# A nanobody against a bacterial HEPN domain protein

The site on this bacterial HEPN domain protein poses a mixed chemical problem. Aliphatic and aromatic side chains lie among acidic and basic ones, across helices and their adjoining loops. A binder has to cover the nonpolar surface without stripping water from charges it cannot pair.

Target sequence: MSEQVEKWLLKAEHDLIVARNESKIEGAPTDVICFHCQQAVEKYLKAFLTHHQVDMRRTHNIAELLTLCIEKDRDFEELKKRRIYELTIYAVQVRYPDDFYIPSPEETTEALTMAEYTRAFVMRKLS

Starting nanobody: EVQLVESGGGVVQPGGSLRLSCVASRIDFPPLFMAWYRQTPGNQRDWLATITVGGFTKYADSVKGRFTVSRDNAKNTVYLQMNSLRPEDTALYYCRDLIGEYWGQGTLVTVSS

Co-folded model of the target and the binder:
Amino acid sequence: MSEQVEKWLLKAEHDLIVARNESKIEGAPTDVICFHCQQAVEKYLKAFLTHHQVDMRRTHNIAELLTLCIEKDRDFEELKKRRIYELTIYAVQVRYPDDFYIPSPEETTEALTMAEYTRAFVMRKLS
Amino acid sequence: EVQLVESGGGVVQPGGSLRLSCVASRIDFPPLFMAWYRQTPGNQRDWLATITVGGFTKYADSVKGRFTVSRDNAKNTVYLQMNSLRPEDTALYYCRDLIGEYWGQGTLVTVSS
């Protein structure tokens, strides 16, 4: 596993640690939890693409990264079925404070589930 | 690249209603994070409402209770239902894809007697 792949994985793990820890706190900011779920997923996908030396310079969101992952390994269609690309909303709201919204507990649980599933999926592909 | 086309604008009397549509094309995934804006001459575009792919909505105070944003994911379409229209609602109305930062070309709404 290359040094750059390990760096992506480490950063993704840090985001997921933050999301998990915040989710255990009552009244924790769900927008922050979901943001870190989105960040983790993006970085796990980047780790996979980096491992396969795929050019991702033209990608701007999870949907585009996922499309490249699917082209490389069709098993990534499973992540599309789980709608992981919807997490991108949680990263974009930081650019548009006028459009800020607070994710529900149900949305937050789904974001965590998506991030955990993506982690397990990518780690199996890289093992 | 996403293309956005607004429609449904027109001339309506005060107290009337209009329903605007925004159709997204050239996309492989449903539009995730969409908003409506409006613009009067000489001013910046004002945010009105936002809708997520999951159906969460948020409104500017100026339109809350009068405007409703909704979507039909099968048609990649977002709607703005505008009720109890006032002359100050006269503007060019835009939809925007907040993920890719794309704008439609706008549809004109005129509220006058």

Every structure and every change in binding described here is a computational prediction, with no laboratory measurement behind it. Residues are numbered sequentially along each chain, so the nanobody does not follow an antibody numbering scheme.

In the starting model, CDR1 lies against the target's helices: F29 touches A63, K80 and Y85, P30 touches Y85, L32 spans Y85, E86 and I89, and F33 covers I89 and V92. From CDR2, T52 meets the target's I89 and Y101, V53 its E86, F56 its Y101 and K58 its F100. From CDR3, I99 rests on the target's T88 and V92, while E101 forms a salt bridge with its R95 and a hydrogen bond with its Y96.

Substitutions always refer to the nanobody. Each variant is made from, and compared with, the current lead, which is initially the starting design.

## CDR1 and CDR2 over the target's I89 and Y101

F33T+F56Y is predicted to destabilize the complex severely. In the lead, F33 covers the target's I89 and V92, and F56 lies against its Y101. The variant has no reliable docked structure, so its contacts cannot be read. Threonine probably covers too little of the nonpolar pair, though the added hydroxyl at 56 could also matter.

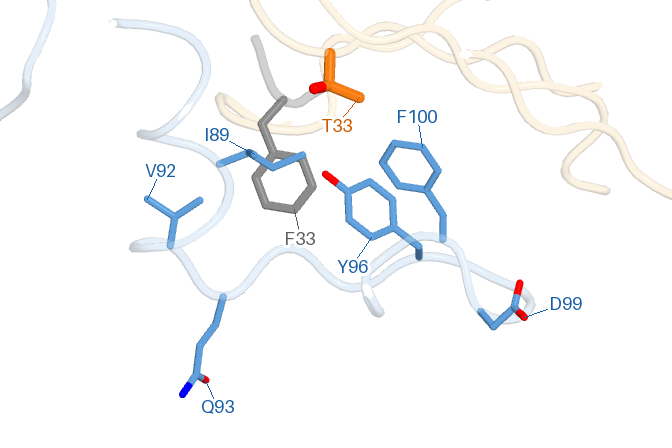
F33T near the target's I89, V92, Q93 and D99, with the old side chain in gray, the new one in orange and target residues in blue. Throughout, dashed lines are the polar contacts of just the one model drawn; the text goes by what most predictions agree on, which may be fewer bonds.

With F33D+V53A, predicted affinity decreases sharply, and again the binding mode is uncertain. Aspartate would bring a charge to the target's I89 and V92, where giving up water is costly, while alanine shortens the side chain that touches its E86.

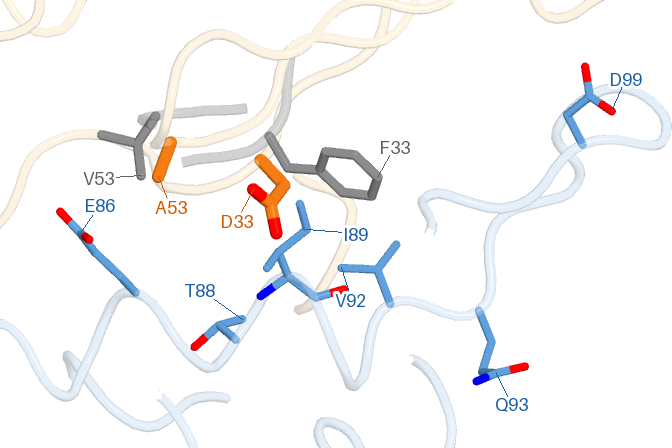
F33D and V53A, with the target's E86, I89 and V92.

V53R+F56V is predicted to be very harmful. Arginine might seem a natural partner for the target's E86, but no dependable pose emerges to show such a pair. It may be too bulky for V53's place, or valine may poorly replace the ring against the target's Y101.

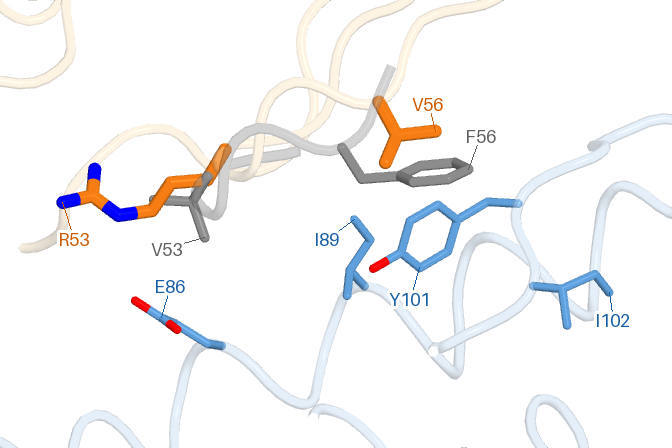
V53R and F56V, with the target's E86, I89 and Y101.

V53T+G100D is predicted to be harmless but no improvement, and the lead stays. T53 only grazes the target's E86 and I89, and D100 puts a negative charge near its E64, where glycine made no lasting contact. Gains elsewhere may compensate: F33 reaches the target's Q93, K58 hydrogen-bonds to its D98 backbone, and the nanobody's L98 backbone bonds to its Y96.

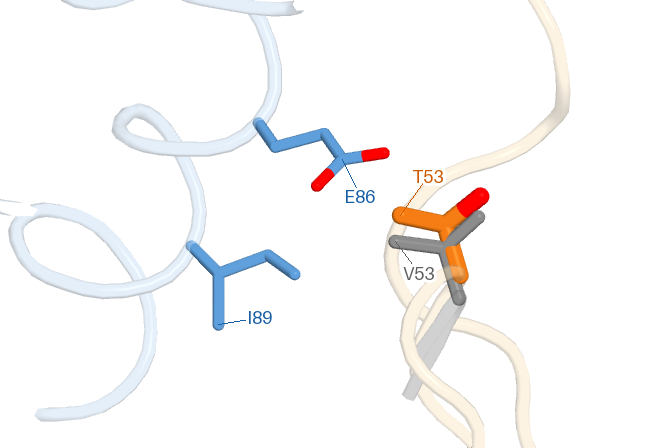
V53T beside the target's E86 and I89.

## The rim around the target's I89 and V92

For T52I+I99V, predicted affinity increases, and this variant becomes the current lead. I52 keeps the contact with the target's Y101 but not with I89, and the smaller V99 still covers the target's T88 and V92. L32 also leaves I89, while F33 extends to the target's Q93 and D99, and K58 bonds to its D98 backbone. The loops may be settling into a better fit, although neither substitution can be credited alone.

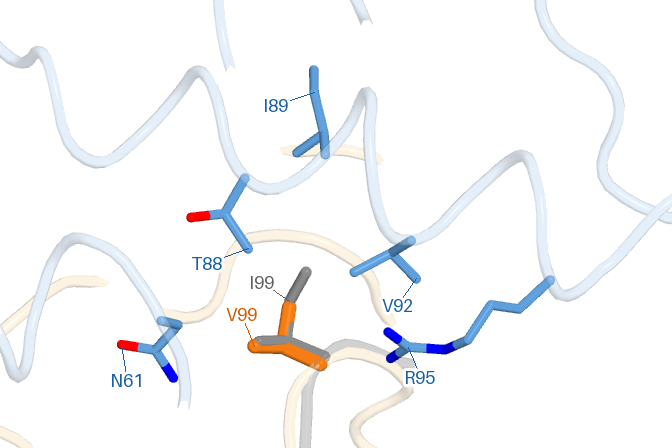
I99V among the target's N61, T88, V92 and R95.

P30D+E101F is predicted to destabilize the complex strongly. P30 lay against the target's Y85, whereas D30 forms a salt bridge with R83 but also sits near the like charge of E86. The nanobody's F101 leans on the target's R95 and cannot make the glutamate's hydrogen bond to Y96. The new ion pair apparently does not repay these costs.

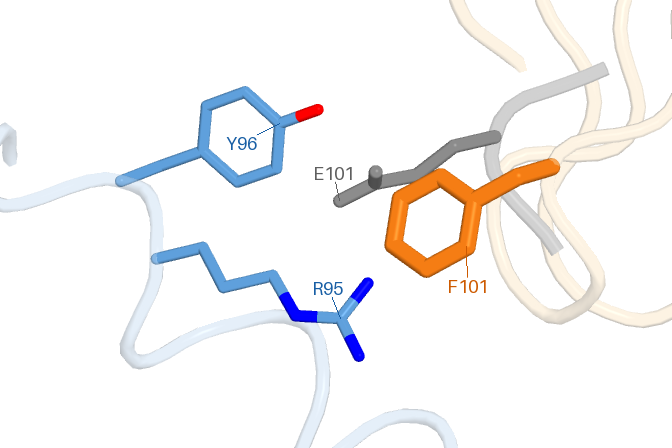
E101F beside the target's R95 and Y96.

Predicted affinity also falls steeply with P30V+K58V, for which no trustworthy arrangement is found. Valine cannot reproduce the hydrogen bond from K58 to the target's D98 backbone. Losing proline, which touches the target's Y85, may also loosen CDR1.

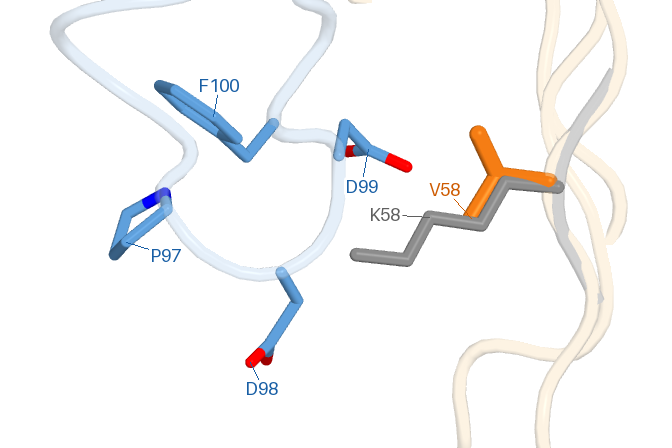
K58V laid onto the earlier design's pose, near the target's P97, D98, D99 and F100.

F33R+F56L is predicted to do great harm, and its docking is unresolved. F33 now touches the target's I89, V92, Q93 and D99. Arginine could in principle pair with the aspartate, but it is probably a poor cover for the nonpolar residues. Leucine at 56 also removes the ring that meets the target's Y101.

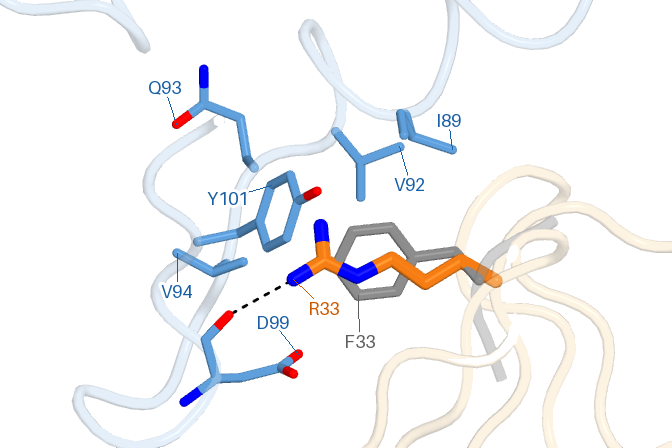
F33R with the target's I89, V92, Q93 and D99.

## The acidic patch at the target's D99

F56S+L98R is predicted to destabilize the complex. The nanobody's L98 rested on the target's Y96, and R98 instead forms a salt bridge with its D99. S56 still touches the target's Y101, but with far less surface to offer. T50 loses its packing on the target's D99, V99 comes away from V92, and K58 moves its hydrogen bond from the target's D98 backbone to that of F100. The lost packing plausibly outweighs the salt bridge.

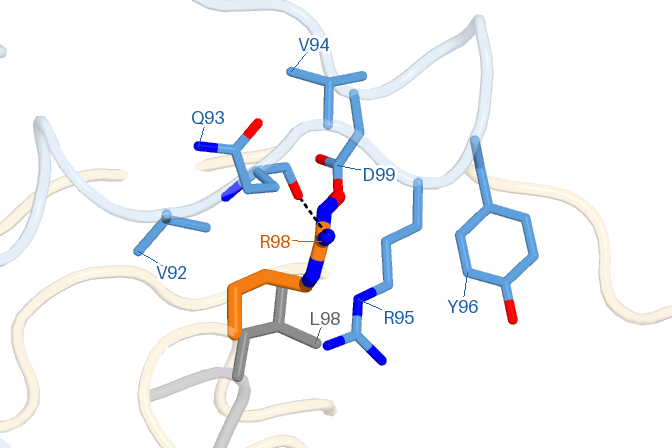
L98R near the target's R95, Y96 and D99.

F33Y+T50V is predicted to stabilize the complex, and both substitutions are carried forward. Y33 keeps the phenylalanine's contacts with the target's I89, V92, Q93 and D99, and adds a hydrogen bond to D99. V50 gives up the threonine's hydrogen bond to that aspartate but stays against it, and F56 now touches it too. Tyrosine seems suited to this boundary, with a ring for the nonpolar side and a hydroxyl for the acid.

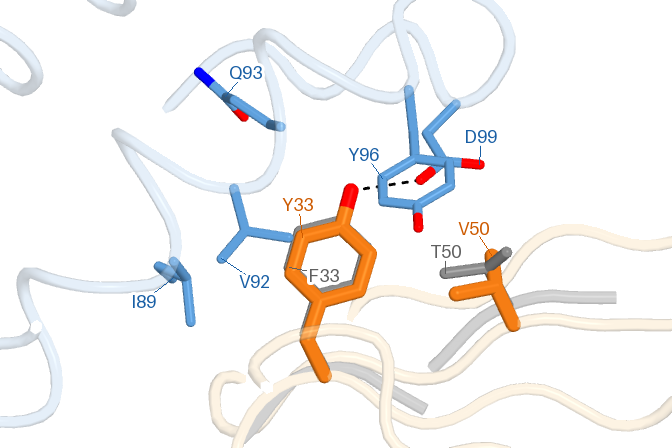
F33Y and T50V, with the target's I89, V92, Q93 and D99.

With F29P+Y33D, predicted affinity decreases greatly, and the nanobody cannot be placed with confidence. The variant removes the ring lying on the target's A63, K80 and Y85 as well as the one on I89 and V92. It would also replace a hydrogen-bond donor to the target's D99 with a like charge.

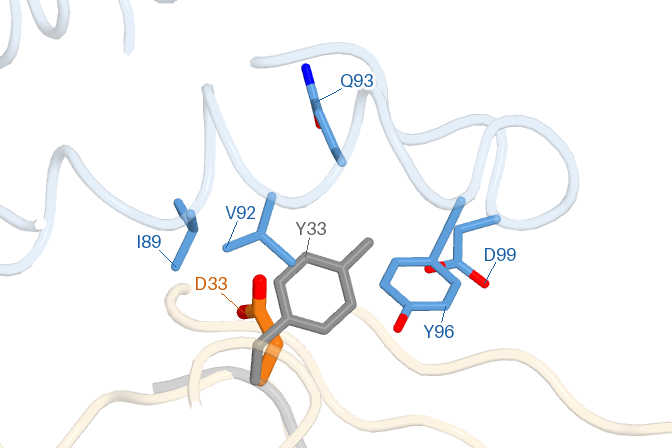
Y33D laid onto the earlier design's pose, near the target's I89, V92 and D99.

L98R+G100N is predicted to be helpful and gives the new lead. R98 keeps the leucine's backbone hydrogen bond to the target's R95 and its contact with Y96, and adds a salt bridge to D99. N100 hydrogen-bonds to the target's N61, where glycine had no stable partner. Y33 no longer packs against the target's D99, though their hydrogen bond remains, and V99 loses a backbone bond to R95. The contrast with F56S+L98R suggests that serine was the liability there, but the backgrounds differ and N100 may supply part of this gain.

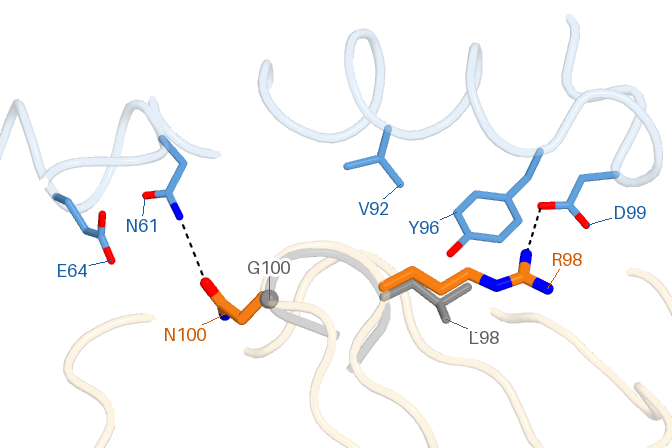
L98R and G100N, with the target's N61, E64, Y96 and D99.

## The helical face and the target's R95 and Y96

L32E+R96P is predicted to be highly destabilizing and yields no credible pose. L32 sits against the target's Y85 and E86, so glutamate would put one acid beside another. The nanobody's R96 only brushes the target's Y96, but proline could distort the base of CDR3.

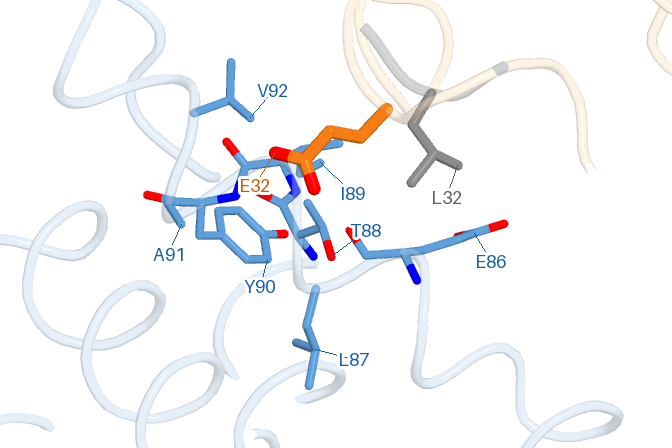
L32E laid onto the earlier design's pose, near the target's E86, T88 and I89.

Y33F+R96E is predicted to be harmful. F33 stays on the target's V92 and Q93 but loses I89 and the hydrogen bond to D99. I52 and V53 also lose contact with I89, and F56 with D99, although the framework's W47 now bonds to that aspartate. Position 96 makes only marginal contact before and after, which points to the missing hydroxyl without excluding an effect of the charge reversal.

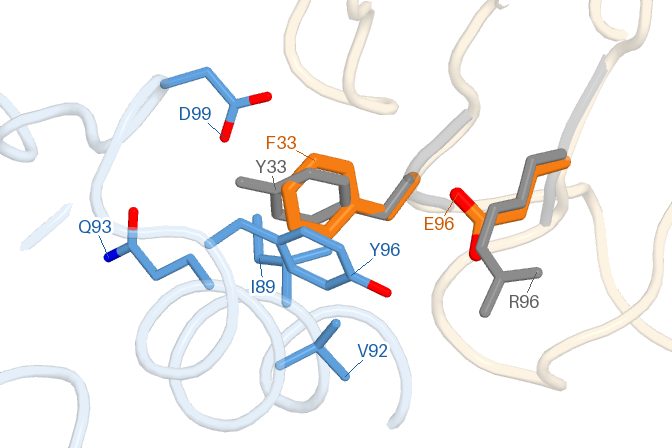
Y33F and R96E, with the target's I89, V92, Y96 and D99.

For Y33V+F56Y, the predicted decrease in affinity is large. V33 still touches the target's I89 and V92 but reaches neither Q93 nor D99, and Y56 keeps the target's Y101 while losing D99. V53 leaves the target's I89, and R98 loses its backbone bond to R95. Nonpolar character at 33 may be insufficient without a ring's reach, although F56Y has now featured in two heavy losses.

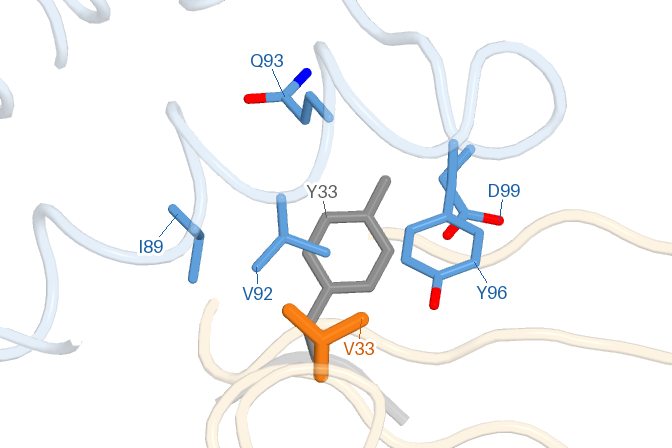
Y33V with the target's I89, V92, Q93 and D99.

R98Y+E101Y is predicted to destabilize the complex markedly. The nanobody's Y98 lies on the target's V92 and Y96 but gives up the salt bridge to D99 and the backbone bond to R95. Its Y101 loses the salt bridge to R95 and scarcely meets the target. V99 shifts from the target's V92 to N61, and F56 leaves D99. Aromatic bulk seems a poor exchange for complementary charge here.

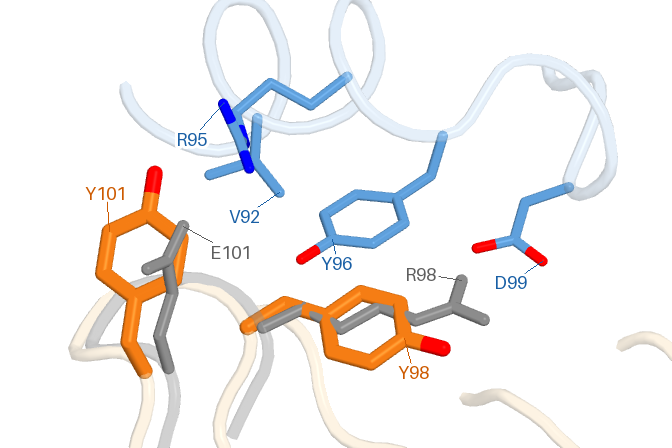
R98Y and E101Y, with the target's V92, R95, Y96 and D99.

## The flanks at the target's Y85 and D99

F29N+V50I leaves predicted affinity essentially unchanged and is not retained. N29 keeps the target's Y85 but loses A63 and K80, while I50 touches its D99 as valine did. P30 also leaves Y85, and F56 leaves D99. The contacts do not explain why these losses cost so little.

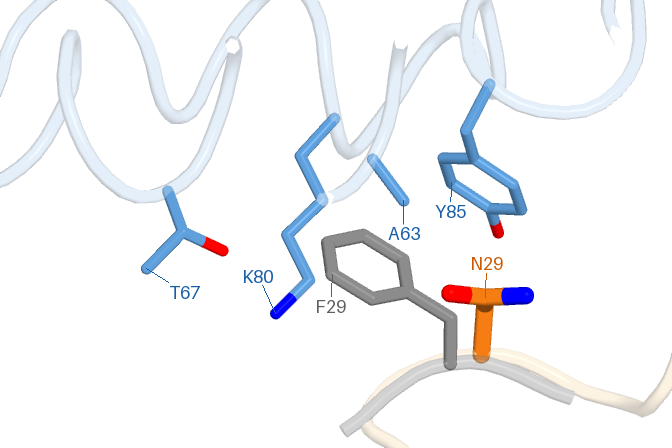
F29N near the target's A63, T67, K80 and Y85.

V50T+E101D is predicted to be harmless, with no gain to displace the lead. T50 recovers its hydrogen bond to the target's D99, while the shorter D101 loses the salt bridge to R95 and finds no steady partner. R96 gains a hydrogen bond to the target's Y96, V99 touches its N61, and K58 loses the bond to its D98 backbone. These changes may roughly cancel.

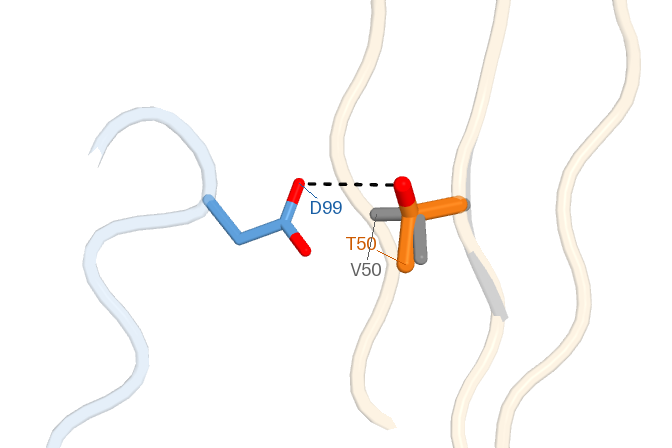
V50T beside the target's D99.

P30I+Y33F is predicted to be very harmful. I30 still touches the target's Y85, but neighboring F29 loses A63, K80 and Y85, suggesting that proline helps hold the loop in place. F33 lies against the target's I89, V92 and D99, without the tyrosine's hydrogen bond or its contact with Q93.

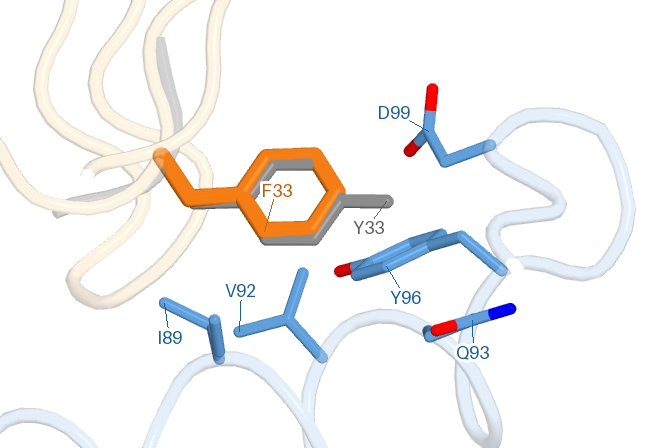
Y33F with the target's I89, V92, Q93 and D99.

## What the target asks of a binder

The best design is the lead obtained with L98R+G100N, which carries F33Y+T50V+T52I+L98R+I99V+G100N relative to the start. Its interface is modelled with confidence, and it is predicted to bind much more strongly than the starting nanobody.

Final sequence: EVQLVESGGGVVQPGGSLRLSCVASRIDFPPLYMAWYRQTPGNQRDWLAVIIVGGFTKYADSVKGRFTVSRDNAKNTVYLQMNSLRPEDTALYYCRDRVNEYWGQGTLVTVSS

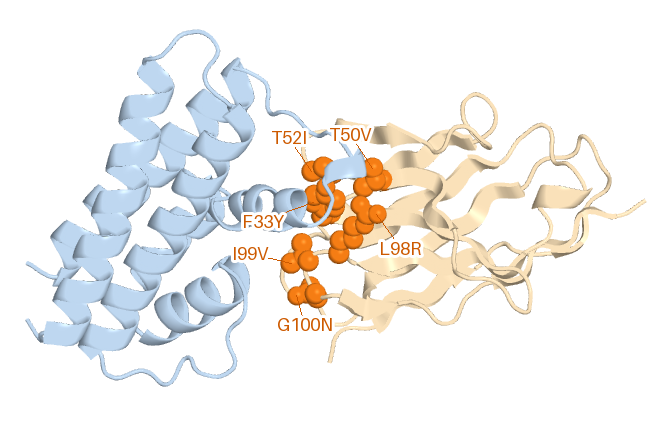
The whole final complex, with the target in pale blue, the nanobody in pale orange and the side chains that differ from the start as orange spheres.

Because the substitutions come in pairs, preferences at single positions are inferences. The predictions most clearly favor an aromatic ring at nanobody position 33, ideally tyrosine, covering the target's I89 and V92 while hydrogen-bonding to its D99. Around it they favor I52 and F56 against the target's Y101, V99 on its T88 and V92, and P30 and L32 along its Y85. Every variant that replaces P30 or F56 fares worse.

At the polar edge, the predictions favor side chains with a partner within reach: R98 for the target's D99, N100 for its N61 and K58 for its D98 backbone. E101 pairs with the target's R95, although a variant with aspartate there holds its ground. Position 50 accepts valine, isoleucine or threonine, and asparagine at 29 and threonine at 53 are tolerated in the combinations tried.

The predictions disfavor small or charged residues at 33, acids at 30 or 32 near the target's E86, and aromatic replacements for the charged residues of CDR3. New salt bridges appear to pay only when the surrounding packing survives.